Interviewer: The target is a phage tail terminator-like protein from an unclassified Roseovarius: MNTKDIRNALKSRLVSANIGPNRAHPNVEPTGGRPFFEMSFTGIDREGGTLKGNEILSETGQFTAVVVVDQGGGEDDALDYADAVAALFPEGQRITITDGEIVIRRPAEIRGGYPTDADYRVPVAVFYRAKAD

The starting minibinder is: SRPERVIQMVRDAFPNNPLGPKYKLEIVGWVFGEGDDDDGGLLIIIFNITKNGYPEVVVVFIDEDDSDDEIRKKIRKAIRLAFESIEEYLEENQ

Structure prediction before any mutation:
């Protein structure tokens, strides 16, 4: 199990749900328009545990999906998208991957929305732990 | 297309035993992801396996150069691991 597999699984879960933002829909070319998600991984802690090497036994981290909408009119829509993201990753949800499993450790956290120069943003933090088989 | 062929392999590998445990397959979709540094695209298949209302999410990674036999092996392994995870969850919560 490696970090890329974990990231691909979590990203793919979100993208394949087709819950609105169009940056990375399955089977279509990405667009740059709003709404869309920005996705990132932060706070990664890794635990090695094999006597034979540096193989990862577990990884605990945070996957953040930022809902991005137009300013002025889209703030209620941003919260609806954020709720949909949180519903994809309920506490206890298991996601099987080839060499391990991802478990959502606690309810997703919908953080305070904020304006930028161009848009309005609502971060959704998803808290996971991955364990190698 | 290759994604549709692989999805059909998932359906074909899924057990259909009317006397066995009742698992339900739902294909969620596919996406292309980033592979390793020097290989081509990565095909990612996502499906749900549900028993007693509990949906296990299953993600299978198909490399560009995987043969059909390798793909089938990956799918069968993922389904087996998902069944094991579902039964562990249900046992812990019943």
């Amino acid at each position: 199990m490696n970090t890329k597999d974990i990231r691909n699984a979590l990203k793919s879960r979100l993208v394949s749900a087709n819950i609105g933002p169009n940056r990375a829909h399955p089977n279509v070319e990405p667009t740059g328009g709003r709404p869309f998600f920005e996705m990132s991984f932060t706070g990664i802690d890794r635990e090695g545990g094999t006597l034979k090497g540096n193989e990862i036994l577990s990884e605990t981290g945070q996957f953040t999906a930022v809902v991005v909408v137009d300013q002025g009119g889209g703030e209620d829509d941003a919260l609806d998208y954020a709720d949909a993201v949180a519903a994809l990753f309920p506490e206890g949800q298991r996601i099987t991957i080839t060499d391990g499993e991802i478990v959502i450790r606690r309810p997703a956290e919908i953080r305070g929305g904020y304006p930028t120069d161009a848009d309005y943003r609502v971060p959704v933090a998803v808290f996971y732990r991955a364990k190698a088989d | 297309s290759r994604p549709e062929r692989v999805i059909q392999m998932v359906r074909d590998a899924f057990p259909n035993n009317p006397l066995g445990p009742k698992y339900k397959l739902e294909i969620v979709g596919w996406v292309f992801g980033e592979g390793d540094d020097d290989d081509g695209g990565l095909l990612i298949i996502i499906f749900n396996i549900t028993k007693n209302g509990y949906p296990e999410v299953v993600v299978v990674f198909i490399d560009e150069d995987d043969s059909d036999d390798e793909i089938r092996k990956k799918i069968r392994k993922a389904i087996r691991l998902a069944f094991e995870s579902i039964e562990e969850y249900l046992e812990e919560n019943q």

Designer: All the structures and binding outcomes here are computed predictions, not laboratory measurements.

Interviewer: How do the binder mutations Pro55→Asn and Val59→Asn affect recognition of the target?

Designer: Predicted recognition suffers. Both sit on the binder's third strand, where Pro55 makes a backbone hydrogen bond to target Gln93, while Val59 touches target Ala9 and pairs its backbone with target Thr96. The candidate has no reliable bound model. Asparagine may be too polar beside Ala9, but either mutation could be responsible, and the starting design remains the incumbent.

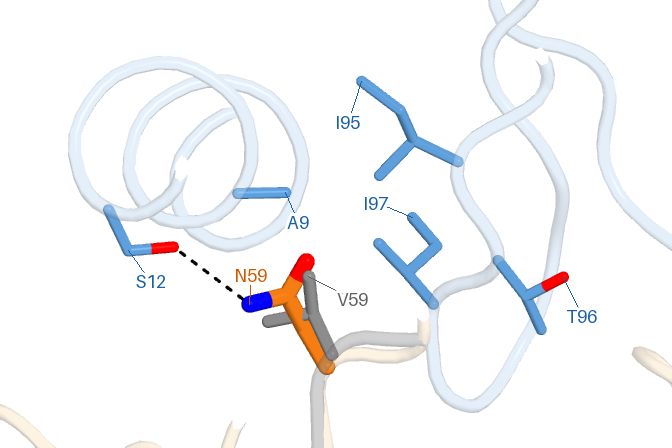
Val59→Asn near target Ala9 and Thr96, with the old side chain gray, the new one orange and target residues blue. These views use one predicted model apiece and draw its polar contacts as dashes; the text goes by what most predictions agree on, which may be fewer bonds.

Interviewer: How is the favourability of binding affected by Pro55→Ala with Leu81→Met?

Designer: It goes down sharply in the prediction. Pro55 bonds to target Gln93 through its backbone, and Leu81, on the binder's second helix, rests against target Asp133. The candidate cannot be placed with confidence, so its new contacts and each mutation's share are unknown.

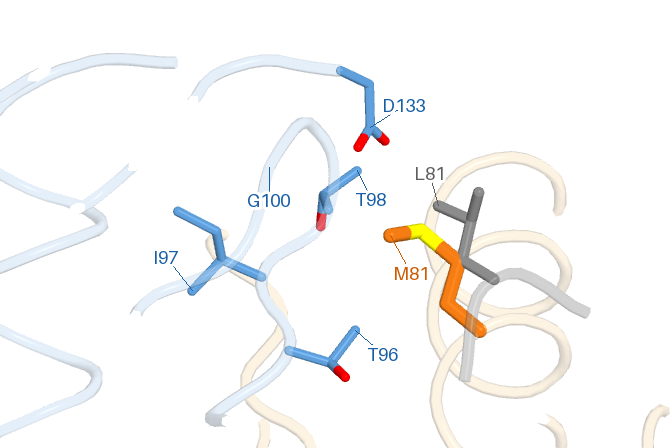
Leu81→Met near target Thr96, Ile97 and Asp133.

Interviewer: Tell me what Glu56→Trp does to affinity.

Designer: It greatly lowers predicted affinity. Glu56, on the third strand, lies against target Arg94 and hydrogen-bonds to target Thr96, though close to the like charge of target Glu101. Tryptophan removes that charge but yields no dependable complex, perhaps because its ring is too bulky for this polar spot.

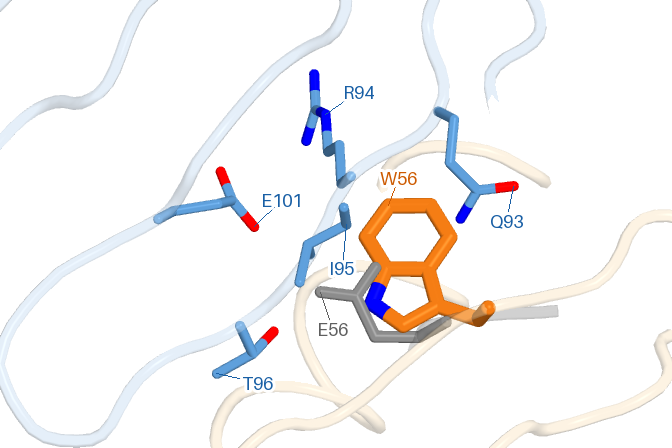
Glu56→Trp near target Arg94, Thr96 and Glu101.

Interviewer: Tighter or looser binding after Val28→Ala and Glu88→Met?

Designer: Looser, as modelled. Val28, on the first strand, only grazes target Ser16, whereas Glu88, on the second helix, forms a salt bridge with target Arg94. Methionine cannot keep that bridge, and alanine suits a strand less well than valine, but without a trustworthy pose neither explanation is established.

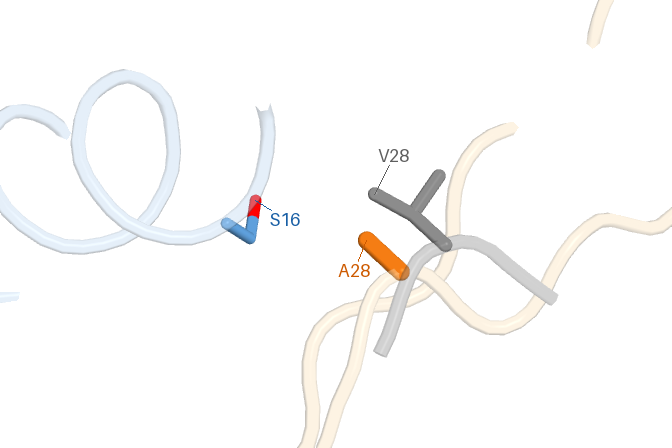
Val28→Ala near target Ser16, overlaid on the incumbent's pose.

Interviewer: Does Glu56→Ala with Lys77→Asn improve binding?

Designer: No, it makes predicted binding worse. Alanine cannot supply Glu56's hydrogen bond to target Thr96, and asparagine cannot reproduce the salt bridge from Lys77, on the second helix, to target Asp99. Either loss might matter, although the candidate's bound arrangement is uncertain.

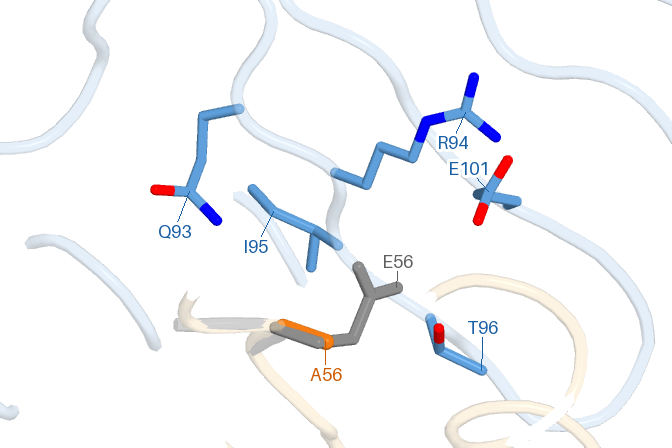
Glu56→Ala near target Arg94, Thr96 and Glu101.

Interviewer: Say the binder carries Ile46→Leu. Gain, loss or no real change?

Designer: A predicted gain, and this candidate becomes the incumbent. On the second strand, isoleucine touches target Ser12, while leucine reaches target Arg13 as well. Binder Tyr54 and Tyr89 also settle against target Arg94. Moving the side chain's branch outward seems to fit the target helix better while keeping the position hydrophobic.

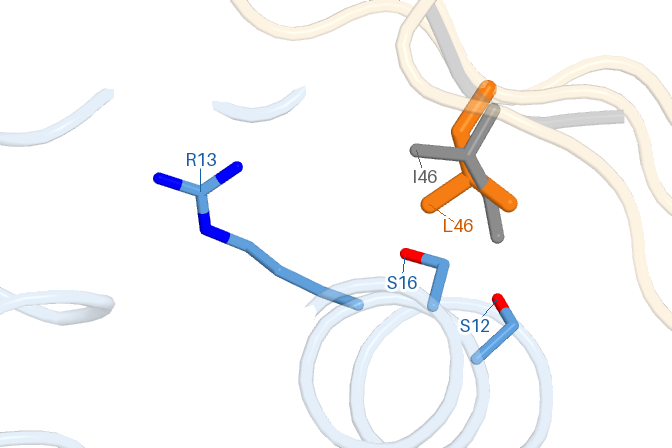
Ile46→Leu near target Ser12, Arg13 and Ser16.

Interviewer: With Leu46 in place, can you help me understand how Val57→Asp and Val58→Leu affect recognition?

Designer: Modelled recognition suffers badly. Binder Val57 pairs its backbone with target Arg94 and Thr96, joining the third strand to a target strand, and nestles among target Arg13, Gln93 and Ile95. Binder Val58 leans on Thr96. No convincing complex emerges. Burying a charge at 57 is a plausible cause, though the larger leucine could contribute.

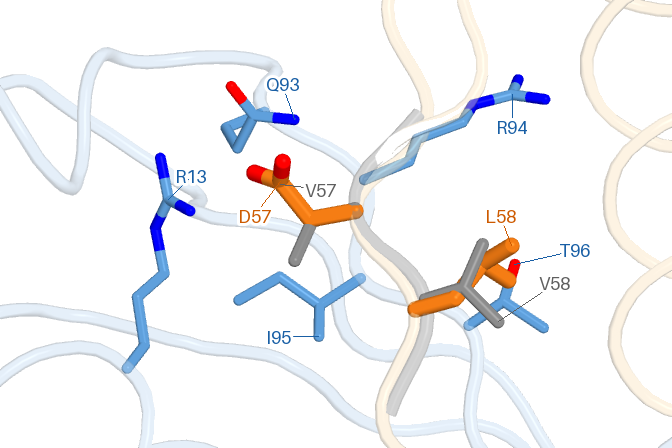
Val57→Asp and Val58→Leu near target Arg13, Ile95 and Thr96, overlaid on the incumbent's pose.

Interviewer: What happens to the favourability of binding with Ile44→Val and Ala82→Phe?

Designer: It is predicted to fall steeply. Ile44, on the second strand, covers target Asn8 and Ser12, and Ala82, on the second helix, just brushes target Thr96. Valine may leave a gap, or phenylalanine may crowd its neighbours. The model is too uncertain to distinguish them.

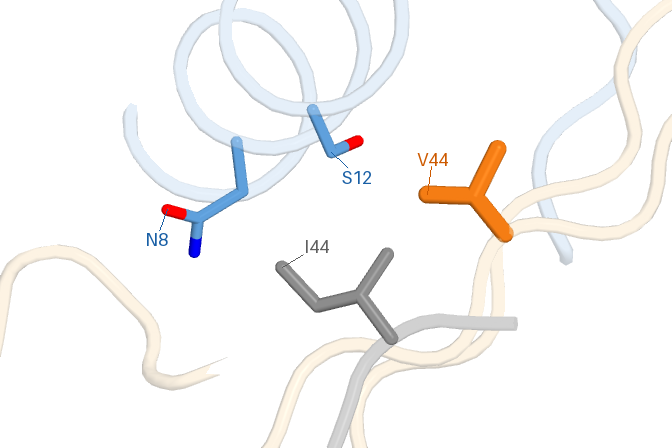
Ile44→Val near target Asn8 and Ser12, overlaid on the incumbent's pose.

Interviewer: Tell me what Leu46→Glu and Tyr54→Phe do to affinity.

Designer: They lower computed affinity a great deal. Leu46 contacts target Ser12 and Arg13, and Tyr54, on the third strand, contacts target Arg94. Glutamate might look like a partner for Arg13, yet no reliable pose results. Losing hydrophobic packing could explain that, but so could losing the tyrosine hydroxyl.

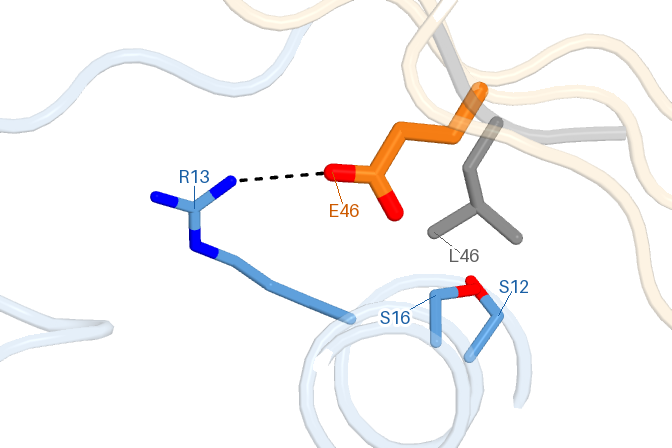
Leu46→Glu near target Ser12, Arg13 and Ser16.

Interviewer: Tighter or looser after Glu34→Lys and Phe61→Leu?

Designer: Much looser, in the prediction. Glu34, in a loop, skims target Lys11 and His25, while Phe61, on the third strand, spreads across target Asp5, Asn8, Ala9 and Ile97. The new contacts are unresolved. Leucine probably covers less surface than the ring, and the new lysine may repel Lys11.

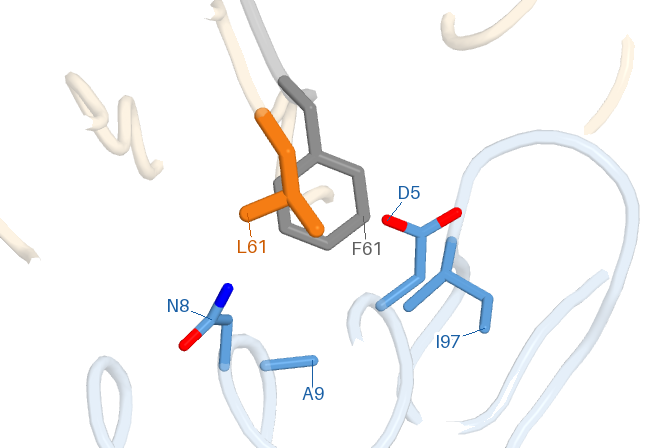
Phe61→Leu near target Asp5, Asn8, Ala9 and Ile97.

Interviewer: Does Glu56→Gln improve binding?

Designer: Yes, predicted binding improves, and Gln56 joins Leu46 in the incumbent. Glutamine keeps the contact with target Arg94 and the hydrogen bond to target Thr96, and adds one to target Glu101. It apparently turns repulsion into attraction while preserving the shape and polarity that tryptophan and alanine lack. The gain comes despite binder Asp39 losing a salt bridge to target Lys4, and binder Tyr54 leaving Arg94.

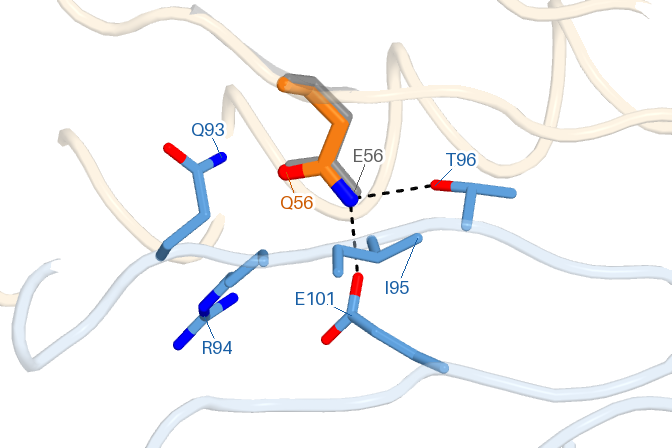
Glu56→Gln near target Arg94, Thr96 and Glu101.

Interviewer: Suppose Val58→Asn goes in. Gain, loss or no real change?

Designer: A large predicted loss. Valine sits against target Thr96, which asparagine hardly reaches. Binder Val31 also loses target Ser16, and binder Phe61 loses target Ala9. That suggests the branched, hydrophobic valine helps hold the binder's sheet in position.

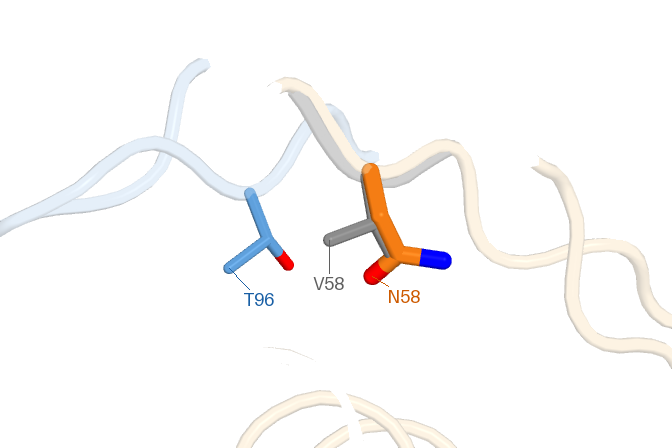
Val58→Asn near target Thr96.

Interviewer: I wonder what Ile86→Ala does to recognition.

Designer: Recognition is expected to suffer greatly. Ile86, on the second helix, has no steady contact with the target, and the candidate has no dependable pose, so contacts don't explain this. The isoleucine may support the binder's own fold.

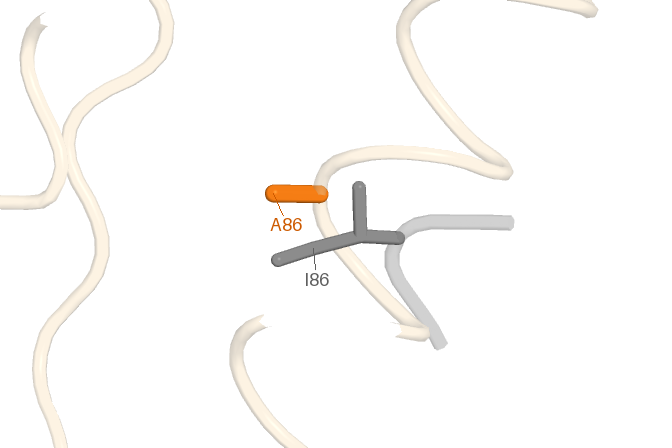
Ile86→Ala, with no target residue close enough to draw.

Interviewer: How does Lys77→Pro affect the favourability of binding?

Designer: Computed favourability drops a long way. Proline cannot make the salt bridge to target Asp99, and no credible complex forms. Lacking a backbone amide hydrogen, it may also distort the second helix, so the result need not reflect charge alone.

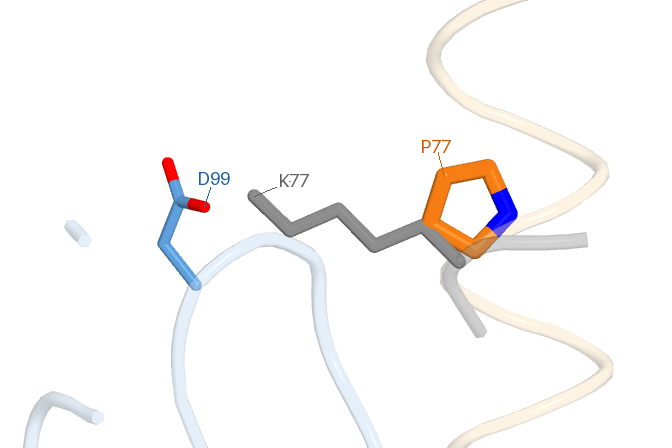
Lys77→Pro near target Asp99.

Interviewer: Tell me what Tyr89→Asp does to affinity.

Designer: It lowers predicted affinity sharply. Tyr89, on the second helix, lies against target Arg94. Aspartate keeps contact and adds a salt bridge, but binder Ser85 loses a hydrogen bond to that arginine, binder Pro55 loses its bond to target Gln93, and binder Val31 leaves target Val15. Another acid here seems to unsettle the surrounding interface.

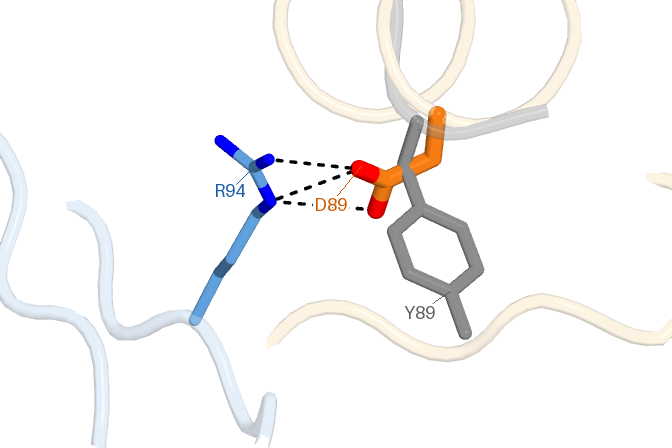
Tyr89→Asp near target Arg94.

Interviewer: Tighter or looser after Glu34→Asp and Leu46→Gln?

Designer: Far looser, as modelled. Asp34 turns a glancing contact with target Lys11 into a salt bridge. Gln46 hydrogen-bonds to target Arg13 and the backbone of target Ser12, and still lies against Arg13. However, leucine's packing against Ser12 goes, as does binder Tyr89's against target Arg94. The polar bonds may not repay the cost of shedding water, though neither mutation is isolated.

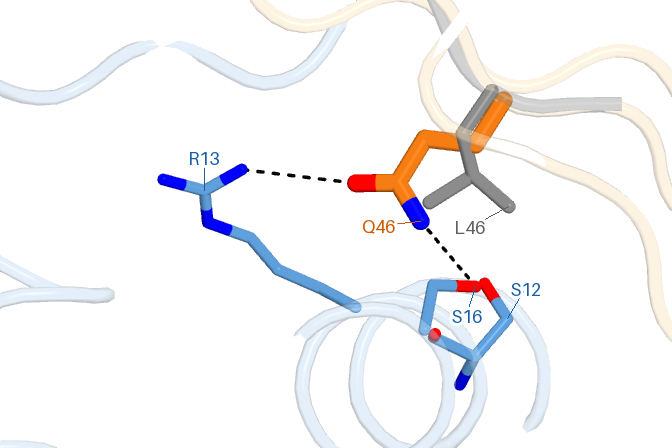
Leu46→Gln near target Ser12, Arg13 and Ser16.

Interviewer: Does Pro55→Thr with Leu81→Lys improve binding?

Designer: Yes, in the prediction, and both enter the incumbent. Thr55 keeps the backbone bond to target Gln93. Where Leu81 only grazes the target, Lys81 lies against target Thr96 and Asp133, forms a salt bridge with Asp133, and hydrogen-bonds to the backbones of target Ile97 and Gly100. Binder Phe61 loses contact with Ile97. The lysine's contacts offer an explanation, but threonine also suits strands better than proline, so the credit belongs to the pair.

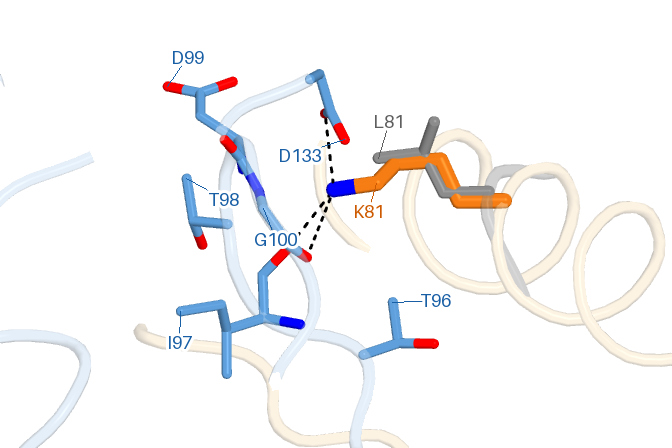
Leu81→Lys near target Thr96, Ile97, Gly100 and Asp133.

Interviewer: Say Val59→Asp is added. Gain, loss or no real change?

Designer: A large computed loss. Aspartate retains valine's contact with target Ala9 and backbone pairing with target Thr96, and gains a hydrogen bond to target Ser12. Yet binder Leu46 and Val57 both lose target Arg13. As with asparagine earlier, a polar group seems ill suited to this position.

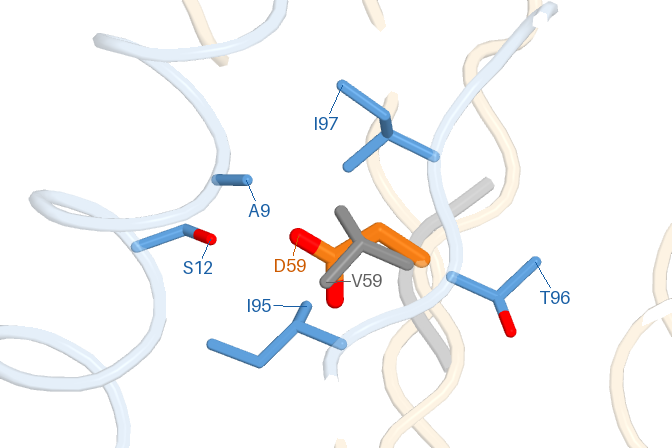
Val59→Asp near target Ala9, Ser12 and Thr96.

Interviewer: How does Glu88→Asn affect recognition?

Designer: Predicted recognition looks essentially the same, so the incumbent keeps Glu88. Its salt bridge with target Arg94 dwindles to a faint contact with asparagine. That bridge appears dispensable, perhaps because binder Ser85, Tyr89 and Glu92 also engage the arginine.

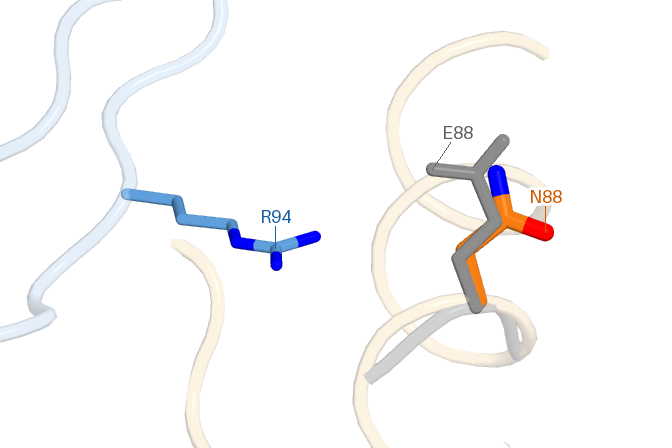
Glu88→Asn near target Arg94.

Interviewer: Which design is best overall?

Designer: The one carrying Ile46→Leu, Pro55→Thr, Glu56→Gln and Leu81→Lys. It is predicted to bind far better than the start, with a confidently modelled interface. Its sequence is: SRPERVIQMVRDAFPNNPLGPKYKLEIVGWVFGEGDDDDGGLLIILFNITKNGYTQVVVVFIDEDDSDDEIRKKIRKAIRKAFESIEEYLEENQ

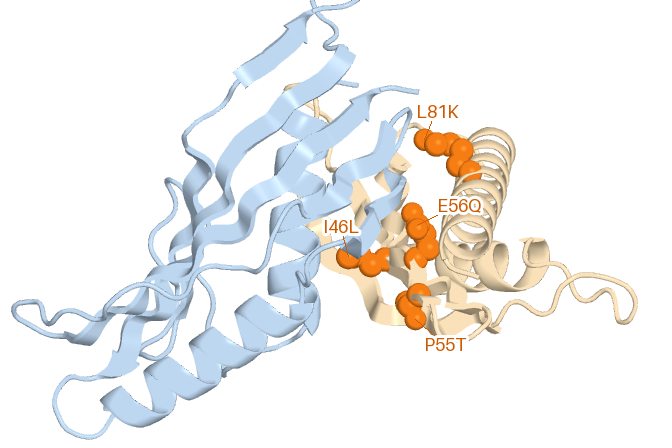
The final complex, with the target pale blue, the binder pale orange and side chains that differ from the start as orange spheres.

Interviewer: What does this target want from a binder?

Designer: The predictions favour a strand that pairs with the backbone of target Arg94 and Thr96, with valines at binder positions 57, 58 and 59. Against the target helix they favour hydrophobic side chains, with leucine preferred to isoleucine at 46. Binder Ile44 and Phe61 look useful too, though the evidence for them, as for Val57, comes from paired mutations.

Around that core, they favour well-placed polar partners: glutamine at 56 for target Glu101, lysine at 77 for target Asp99, and lysine at 81 for target Asp133, accompanied by threonine at 55. Binder Ser85, Tyr89 and Glu92 surround target Arg94, while position 88 tolerates asparagine.

They disfavour polar replacements in the hydrophobic core, tryptophan at 56, proline at 77, alanine at 86 and aspartate at 89. In these models, a new salt bridge or hydrogen bond often fails to compensate for disturbed packing nearby.